Scientist: Which surface of this single-stranded DNA-binding protein does the nanobody cover? Here is the target: MPELKSWERSQICGNIGSVEVKRSREQTPYIEMRVCVDRHSGGNKQAVWYKVLMFGTMARDGEALKARYTIGRQVIVEGRPQNEAYKKGDGSAGLDQAIIAISMPELVGSRQQAKAA

And the starting nanobody: QVQLVESGGGLVQAGGSLRLSCAASERTSDIFEMGWFRQAPGKEREFVAAIFIYGGLTDYADSVKGRFTISRDNNKNTISLQMNSLKPEDTAVYYCAALGFGKLRPGESGYDHWGQGTQVTVSS

Here is the predicted structure of the unmutated complex.
Amino acid sequence: MPELKSWERSQICGNIGSVEVKRSREQTPYIEMRVCVDRHSGGNKQAVWYKVLMFGTMARDGEALKARYTIGRQVIVEGRPQNEAYKKGDGSAGLDQAIIAISMPELVGSRQQAKAA
Amino acid sequence: QVQLVESGGGLVQAGGSLRLSCAASERTSDIFEMGWFRQAPGKEREFVAAIFIYGGLTDYADSVKGRFTISRDNNKNTISLQMNSLKPEDTAVYYCAALGFGKLRPGESGYDHWGQGTQVTVSS
């Protein structure tokens, strides 16, 4: 019997707020994409921002990616969650919600308005 | 620690084929991507092909598209590079490389495990 392994997977669908091409200290490109997910609960609306990180060869051509993933477009992102707690300036806890994409974010064919941050 | 071992290199005439293999050590469950790079004498190391461990997405350098195929054997954490229609320009040392999940953070990135390399020589 093969040994069971733990894993985590997250999937979100939201709108692109920004796409940044960045480089590591070793000059390897990676993409930092911010995606807004609107949550609705009890008549309330809350914008939740996710940092979507694209590493490896999916991030190799950053200019092509910026041309593909334009602000306001709707995307489905699947990846490994990488949330990090941090301390805000007032001493309270904050949560940096991030997803390491394991596949190319999927563009949804419908037109979408850009979301305000 | 991940260890990578290449095999399958050698001498082949132009137009021929070779298949490279790379086996990763048993601590490979945290590998995000594996790939092949090559370095010809006097040149910088260049990307050849990569495969994402989850989902099997592949990517290739323009110079090898249509001729090279990267694939993965899930049972052994082994990747292969089938190289067809080889040209003298493909002559290089081919390196297997791996990118682990532990290195996927803003400001930190890059293939963090490398094999020793295997020589591929294509004669005309």
């Amino acid at each position: 019997m093969p040994e069971l392994k733990s894993w985590e997977r997250s999937q979100i669908c939201g709108n692109i707020g920004s796409v940044e091409v960045k480089r590591s200290r070793e000059q390897t490109p990676y993409i930092e994409m911010r995606v807004c997910v609107d949550r609705h609960s009890g008549g309330n609306k809350q914008a939740v921002w996710y940092k979507v990180l694209m590493f490896g060869t999916m991030a190799r051509d950053g200019e092509a990616l910026k041309a593909r993933y334009t602000i306001g477009r709707q995307v489905i992102v699947e990846g490994r969650p990488q949330n990090e707690a941090y301390k805000k300036g007032d001493g309270s806890a904050g949560l940096d919600q991030a997803i390491i994409a394991i596949s190319m974010p999927e563009l949804v064919g419908s037109r979408q308005q850009a979301k305000a941050a | 620690q991940v260890q990578l071992v290449e095999s399958g290199g050698g001498l082949v005439q132009a137009g021929g084929s070779l298949r490279l293999s790379c086996a990763a050590s048993e601590r490979t469950s945290d590998i995000f991507e594996m790939g092949w790079f090559r370095q010809a004498p006097g040149k910088e190391r260049e990307f050849v092909a990569a495969i994402f461990i989850y989902g099997g997405l592949t990517d290739y350098a323009d110079s090898v598209k249509g001729r090279f195929t990267i694939s993965r054997d899930n049972n052994k954490n082994t990747i292969s590079l089938q190289m067809n229609s080889l040209k003298p320009e493909d002559t290089a040392v081919y390196y297997c490389a791996a990118l682990g999940f532990g290195k996927l953070r803003p400001g930190e990135s890059g293939y963090d495990h490398w094999g020793q390399g295997t020589q591929v020589t294509v004669s005309s």

Colleague: A patch of strands and loops. Target Phe55, Met58, Ile102 and Met104 offer hydrophobic surface around Gly56 and Thr57, while Arg25, Arg60 and Arg80 add positive charge. Nanobody numbering is sequential along the chain. All structures and binding outcomes here are computed, not measured, and may be mistaken.

Scientist: If we swap in E33Y, does the binder hold the target any differently?

Colleague: Yes, its predicted hold weakens. Glu33 in CDR1 lies against target Gly56 and Thr57, hydrogen bonding to the threonine's backbone and side chain. The mutant cannot be placed reliably, but a bulky tyrosine probably cannot reproduce those bonds.

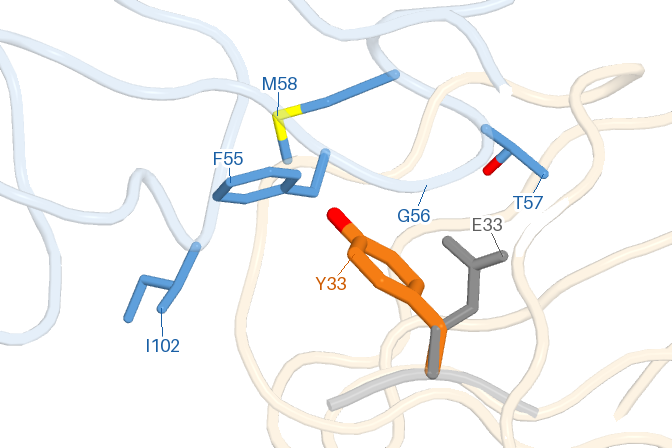
E33Y overlaid on the earlier pose near target Gly56 and Thr57, with the old side chain gray, the new one orange and target residues blue. These views use one predicted model apiece and draw its polar contacts as dashes; the text goes by what most predictions agree on, which may be fewer bonds.

Scientist: Tell me whether D30R with L99F leaves the binder gripping the target better or worse than the current lead.

Colleague: Worse, by prediction. Asp30 in CDR1 has no consistent target contact, and Leu99 in CDR3 only grazes target Gly56. One mutation reverses a charge and the other adds bulk, but no dependable pose emerges, and this pairing cannot separate their effects.

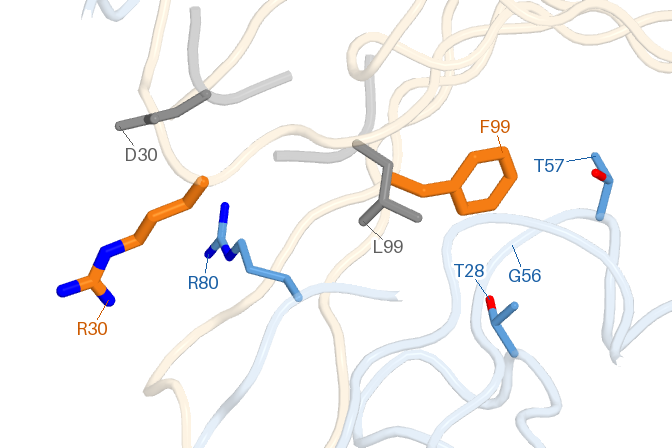
D30R and L99F with target Thr28, Gly56, Thr57 and Arg80.

Scientist: Would S109D outcompete the current lead?

Colleague: No, it is expected to lose. Ser109 in CDR3 rests against target Phe55 and makes a backbone hydrogen bond with target Ser24. The mutant's position is uncertain, though a carboxylate could be unwelcome beside that aromatic ring and the target's acidic Glu26.

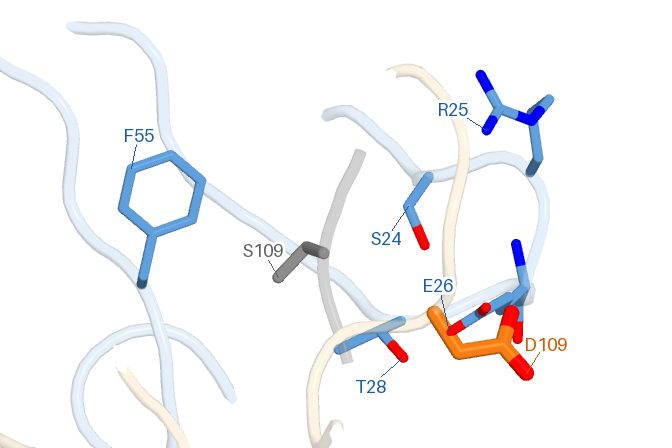
S109D overlaid on the earlier pose near target Ser24, Glu26 and Phe55.

Scientist: Compare L99F alone with the current lead: which binds more tightly?

Colleague: The current lead, as modelled. Again, the slight contact between binder Leu99 and target Gly56 gives way to an unresolved pose. Perhaps there is no room for a ring. This mutation is unfavorable by itself, so the earlier double mutant says little about D30R.

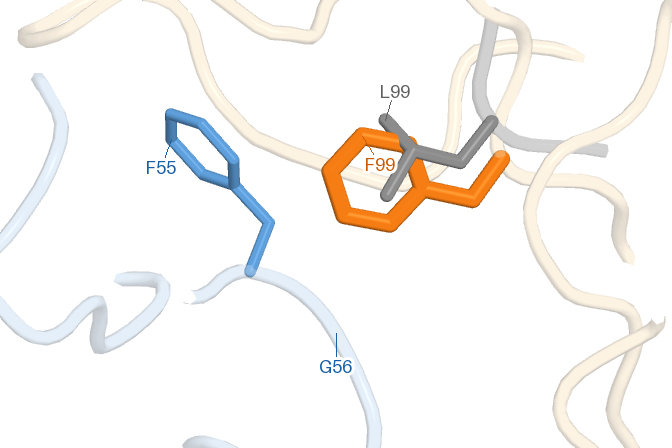
L99F with target Phe55 and Gly56.

Scientist: Would F52L hurt how the binder sticks?

Colleague: No, it is predicted to help, and the mutant becomes the current lead. Phe52 in CDR2 touches target Thr57 and Met58, while leucine keeps only Thr57. However, binder Leu57 now reaches both, and binder Asp59 nestles against target Arg60. Binder Phe47 and Ala50 lose target Thr57, and binder Phe32 loses target Ile102. The smaller side chain may let CDR2 settle more comfortably.

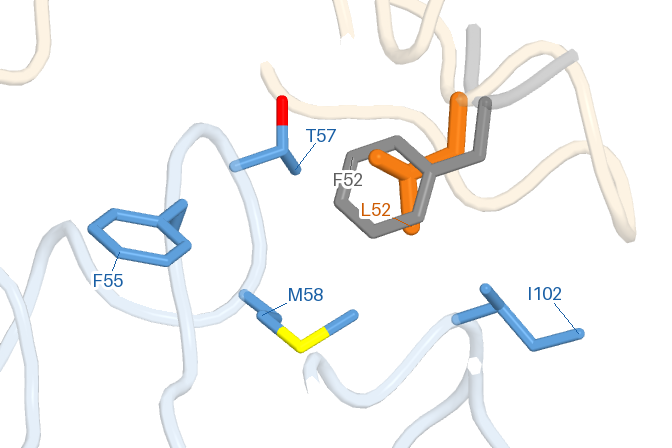
F52L with target Phe55, Thr57, Met58 and Ile102.

Scientist: With S29F and R105G swapped in, does the hold change?

Colleague: Yes, the computed hold improves, and both carry forward in the current lead. Ser29 in CDR1 brushes target Lys5 and Arg80, whereas phenylalanine finds no lasting partner. Arg105 in CDR3 skims target Phe55 and Gln82, and glycine skims Ser24 and Phe55.

Backbone-to-backbone hydrogen bonds appear from binder Gly55 to target Ile102 and from binder Pro106 to target Arg25, although contacts with target Gln82 and Leu53 are lost, and binder Leu52 leaves target Thr57. Glycine's flexibility might help CDR3 fit, but neither mutation can be credited alone.

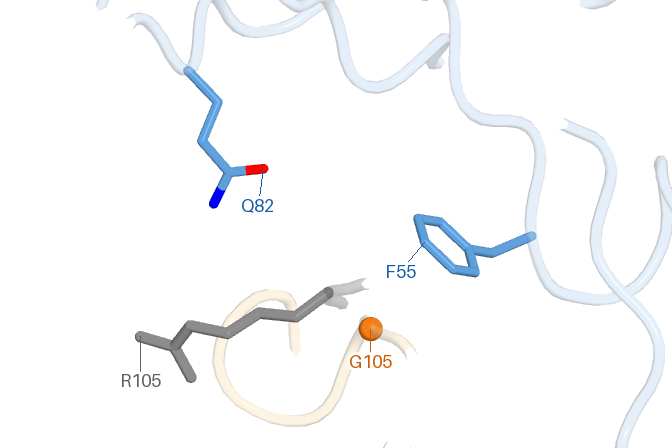
R105G with target Phe55 and Gln82.

Scientist: With S109P and G110E together, does the binder fare better or worse than the current lead?

Colleague: Far worse, the prediction says. In the current lead, binder Ser109 lies against target Glu26, and binder Gly110 has no regular contact. The mutant has no trustworthy pose. Proline restricts the backbone and replacing glycine removes more freedom, so this stretch of CDR3 may lose its fit.

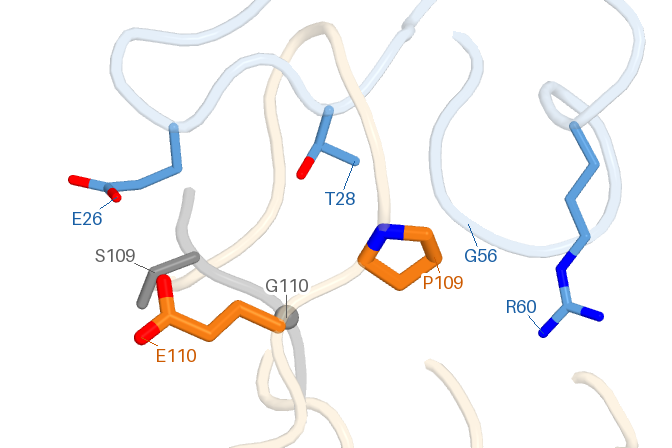
S109P and G110E overlaid on the earlier pose near target Glu26 and Thr28.

Scientist: Could D59W outcompete the current lead?

Colleague: No, it is predicted to lose by a wide margin. Asp59 in CDR2 touches target Thr57 and forms a salt bridge with target Arg60. Tryptophan cannot supply that charge. The binder shifts, putting the ring against target Asp38 and Lys45, and binder Leu57 leaves target Thr57 and Met58. Lost charge, added bulk or both could be responsible.

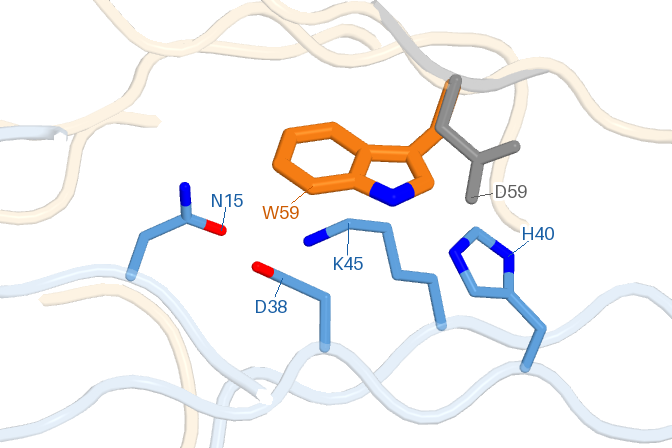
D59W near target Asp38 and Lys45, with the old binder overlaid on the new pose.

Scientist: Which binds more tightly, S109P alone or the current lead?

Colleague: The prediction favors the current lead. Binder residue 109 trades target Glu26 for Ser24, Tyr30 and Phe55, but the pose moves. The backbone bonds from binder Gly55 to target Ile102 and from binder Pro106 to target Arg25 both disappear. Proline seems to gain local contact at the expense of the wider fit.

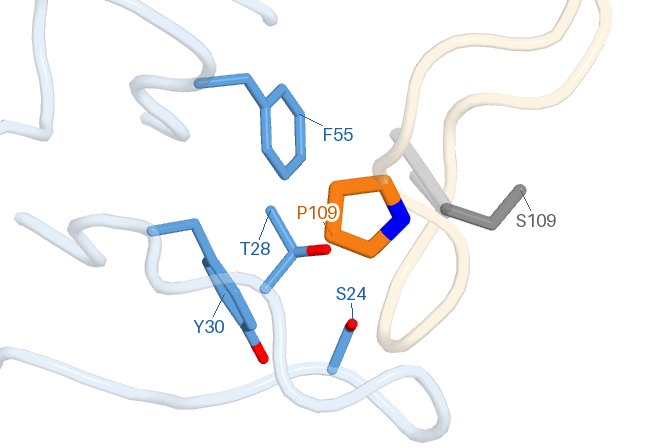
S109P near target Ser24, Tyr30 and Phe55, with the old binder overlaid on the new pose.

Scientist: Would T28R with Y111L hurt binding?

Colleague: Yes, the expected damage is large. Thr28 in CDR1 only just reaches target Lys5, and Tyr111 in CDR3 has no persistent target contact. The mutant cannot be positioned with confidence, and those sparse contacts don't explain why. Arginine might repel the lysine, or the tyrosine might support its own loop.

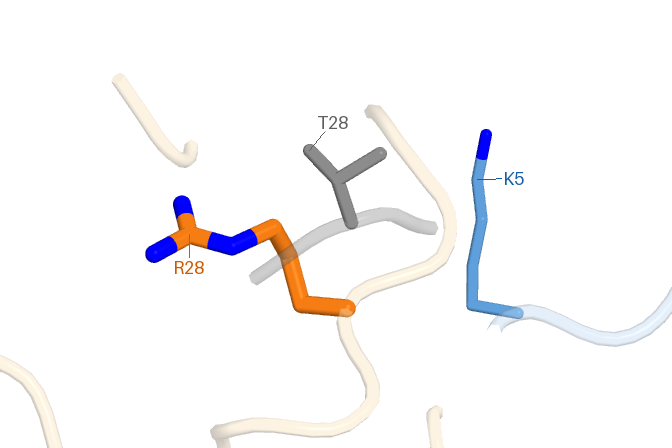
T28R overlaid on the earlier pose near target Lys5.

Scientist: Does swapping in F101I alter the hold?

Colleague: Yes, it loosens in the prediction. Phe101 in CDR3 spans target Arg80, Ile100 and Ile102, while isoleucine reaches only Arg80. Binder Phe32 gains target Met58, but the current lead's salt bridge from binder Asp30 to target Arg80 goes, as does binder Gly55's bond to target Ile102. A broad ring seems better able to cover both arginine and hydrophobic neighbors.

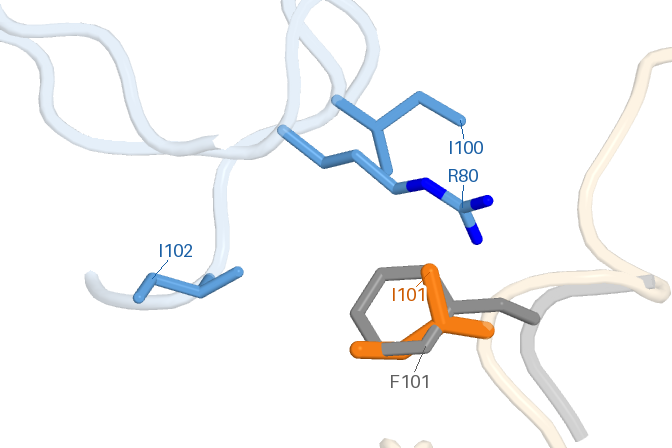
F101I with target Arg80, Ile100 and Ile102.

Scientist: Tell me whether the D59G mutant holds the target better or worse than the current lead.

Colleague: Much worse, as computed. Glycine keeps only faint contact with target Thr57 and Arg60, so the salt bridge is gone, and binder Gly55 loses its bond to target Ile102. With both a large and a tiny replacement faring badly, the aspartate's charge pairing probably matters.

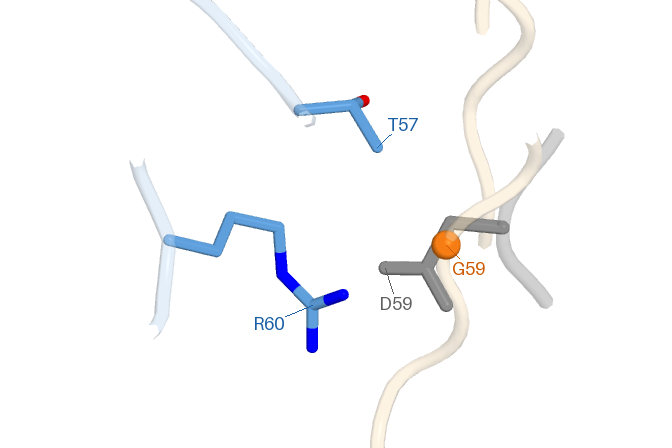
D59G with target Thr57 and Arg60.

Scientist: Would L57F outcompete the current lead?

Colleague: Yes, it is predicted to, and it becomes the current lead. Leucine and phenylalanine at this CDR2 position both touch target Thr57, Met58 and Met104. Binder Ala50 regains target Thr57, while binder Glu33 loses its bond to that threonine's side chain and binder Phe101 loses target Ile100. The contacts alone don't explain the gain, but aromatic rings often sit well against methionines.

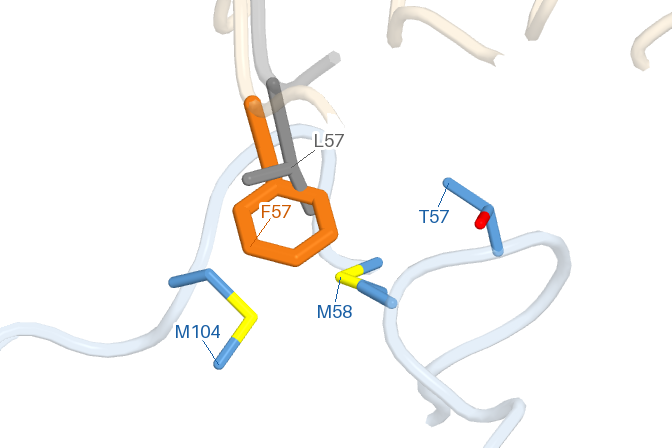
L57F with target Thr57, Met58 and Met104.

Scientist: Between G110E and the current lead, which binds more tightly?

Colleague: The current lead is expected to. Binder Gly110 lightly touches target Thr28, whereas glutamate presses against target Glu26, bringing negative charges together. Binder Glu108 loses its backbone bond with target Ser24, and binder Ser109 leaves Glu26. Repulsion plausibly unsettles the loop.

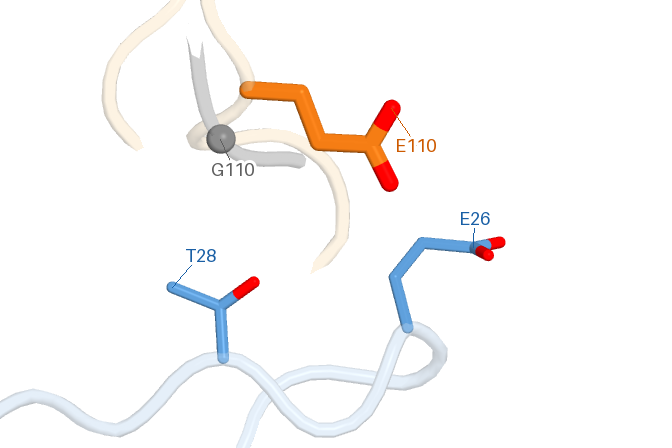
G110E with target Glu26 and Thr28.

Scientist: Would S109P hurt now that the binder carries Phe57?

Colleague: Yes, it is still predicted to hurt. Proline exchanges target Glu26 for Ser24, Thr28 and Phe55. Contacts appear elsewhere, including binder Phe29 with target Trp7, but binder Asp30, Phe32 and Gly55 lose their links to target Arg80, Phe55 and Ile102, respectively. Again, a stiffer loop seems to disturb distant parts of the interface.

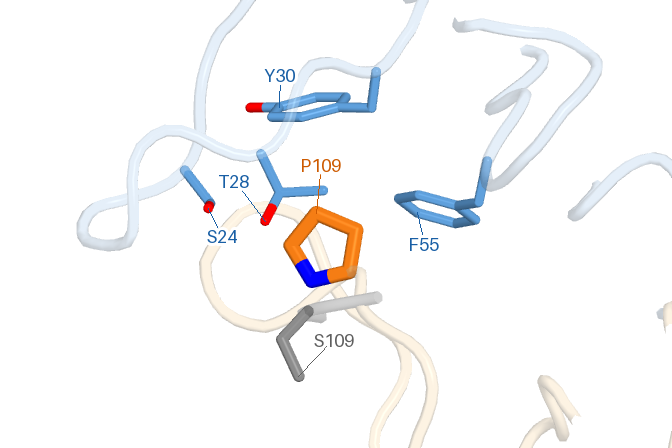
S109P near target Ser24, Thr28 and Phe55, with the old binder overlaid on the new pose.

Scientist: If we swap in F101V, does the hold change?

Colleague: Yes, the modelled hold is far weaker. Valine keeps target Arg80 but loses Ile102. Binder Ser109 gains a hydrogen bond to target Ser24, yet binder Gly55 and Glu108 lose their backbone bonds, and binder Asp59 loses its close contact with target Thr57. Like isoleucine, valine seems too short to do the ring's job.

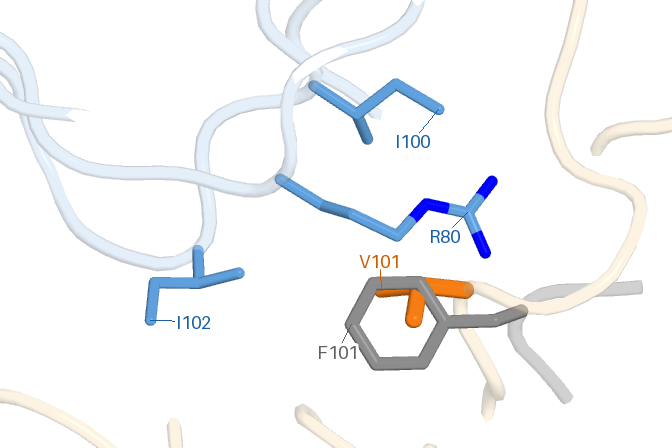
F101V with target Arg80, Ile100 and Ile102.

Scientist: Which design comes out best overall?

Colleague: The one carrying S29F, F52L, L57F and R105G. It is predicted to bind far better than the start, with moderate confidence in its interface. Its sequence is: QVQLVESGGGLVQAGGSLRLSCAASERTFDIFEMGWFRQAPGKEREFVAAILIYGGFTDYADSVKGRFTISRDNNKNTISLQMNSLKPEDTAVYYCAALGFGKLGPGESGYDHWGQGTQVTVSS

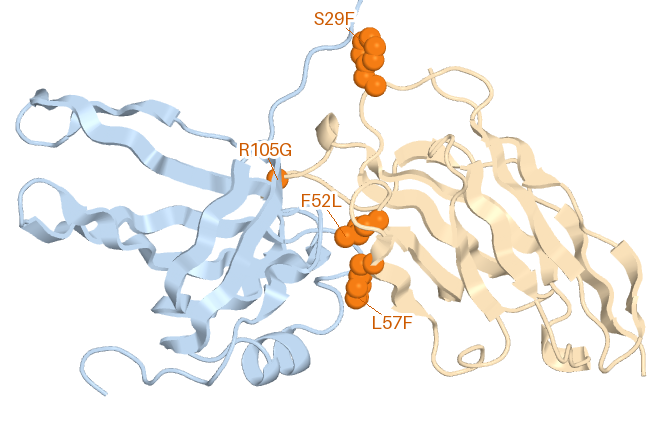
The final complex, with the target pale blue, the binder pale orange and side chains that differ from the start as orange spheres.

Scientist: What does this target want from a binder?

Colleague: The predictions favor hydrophobic cover with well-placed acids. On the binder, that means Phe57 against the target's methionines, the smaller Leu52 beside target Met58, and aromatic Phe101 across target Arg80 and Ile102. Binder Phe32 and Leu104 cover target Phe55. Binder Asp59 pairs with target Arg60, and binder Glu33 bonds to target Thr57's backbone. Binder Asp30 bridges to target Lys5 and Arg80, though its contribution is never isolated.

They also favor preserving the backbone bonds from binder Gly55 to target Ile102 and from binder residues 106 to 108 to target Ser24 and Arg25. They argue against aromatic bulk at binder positions 33 and 99, losing the aspartate at 59, shrinking the ring at 101, proline at 109, and acids at 109 or 110, near the target's Glu26.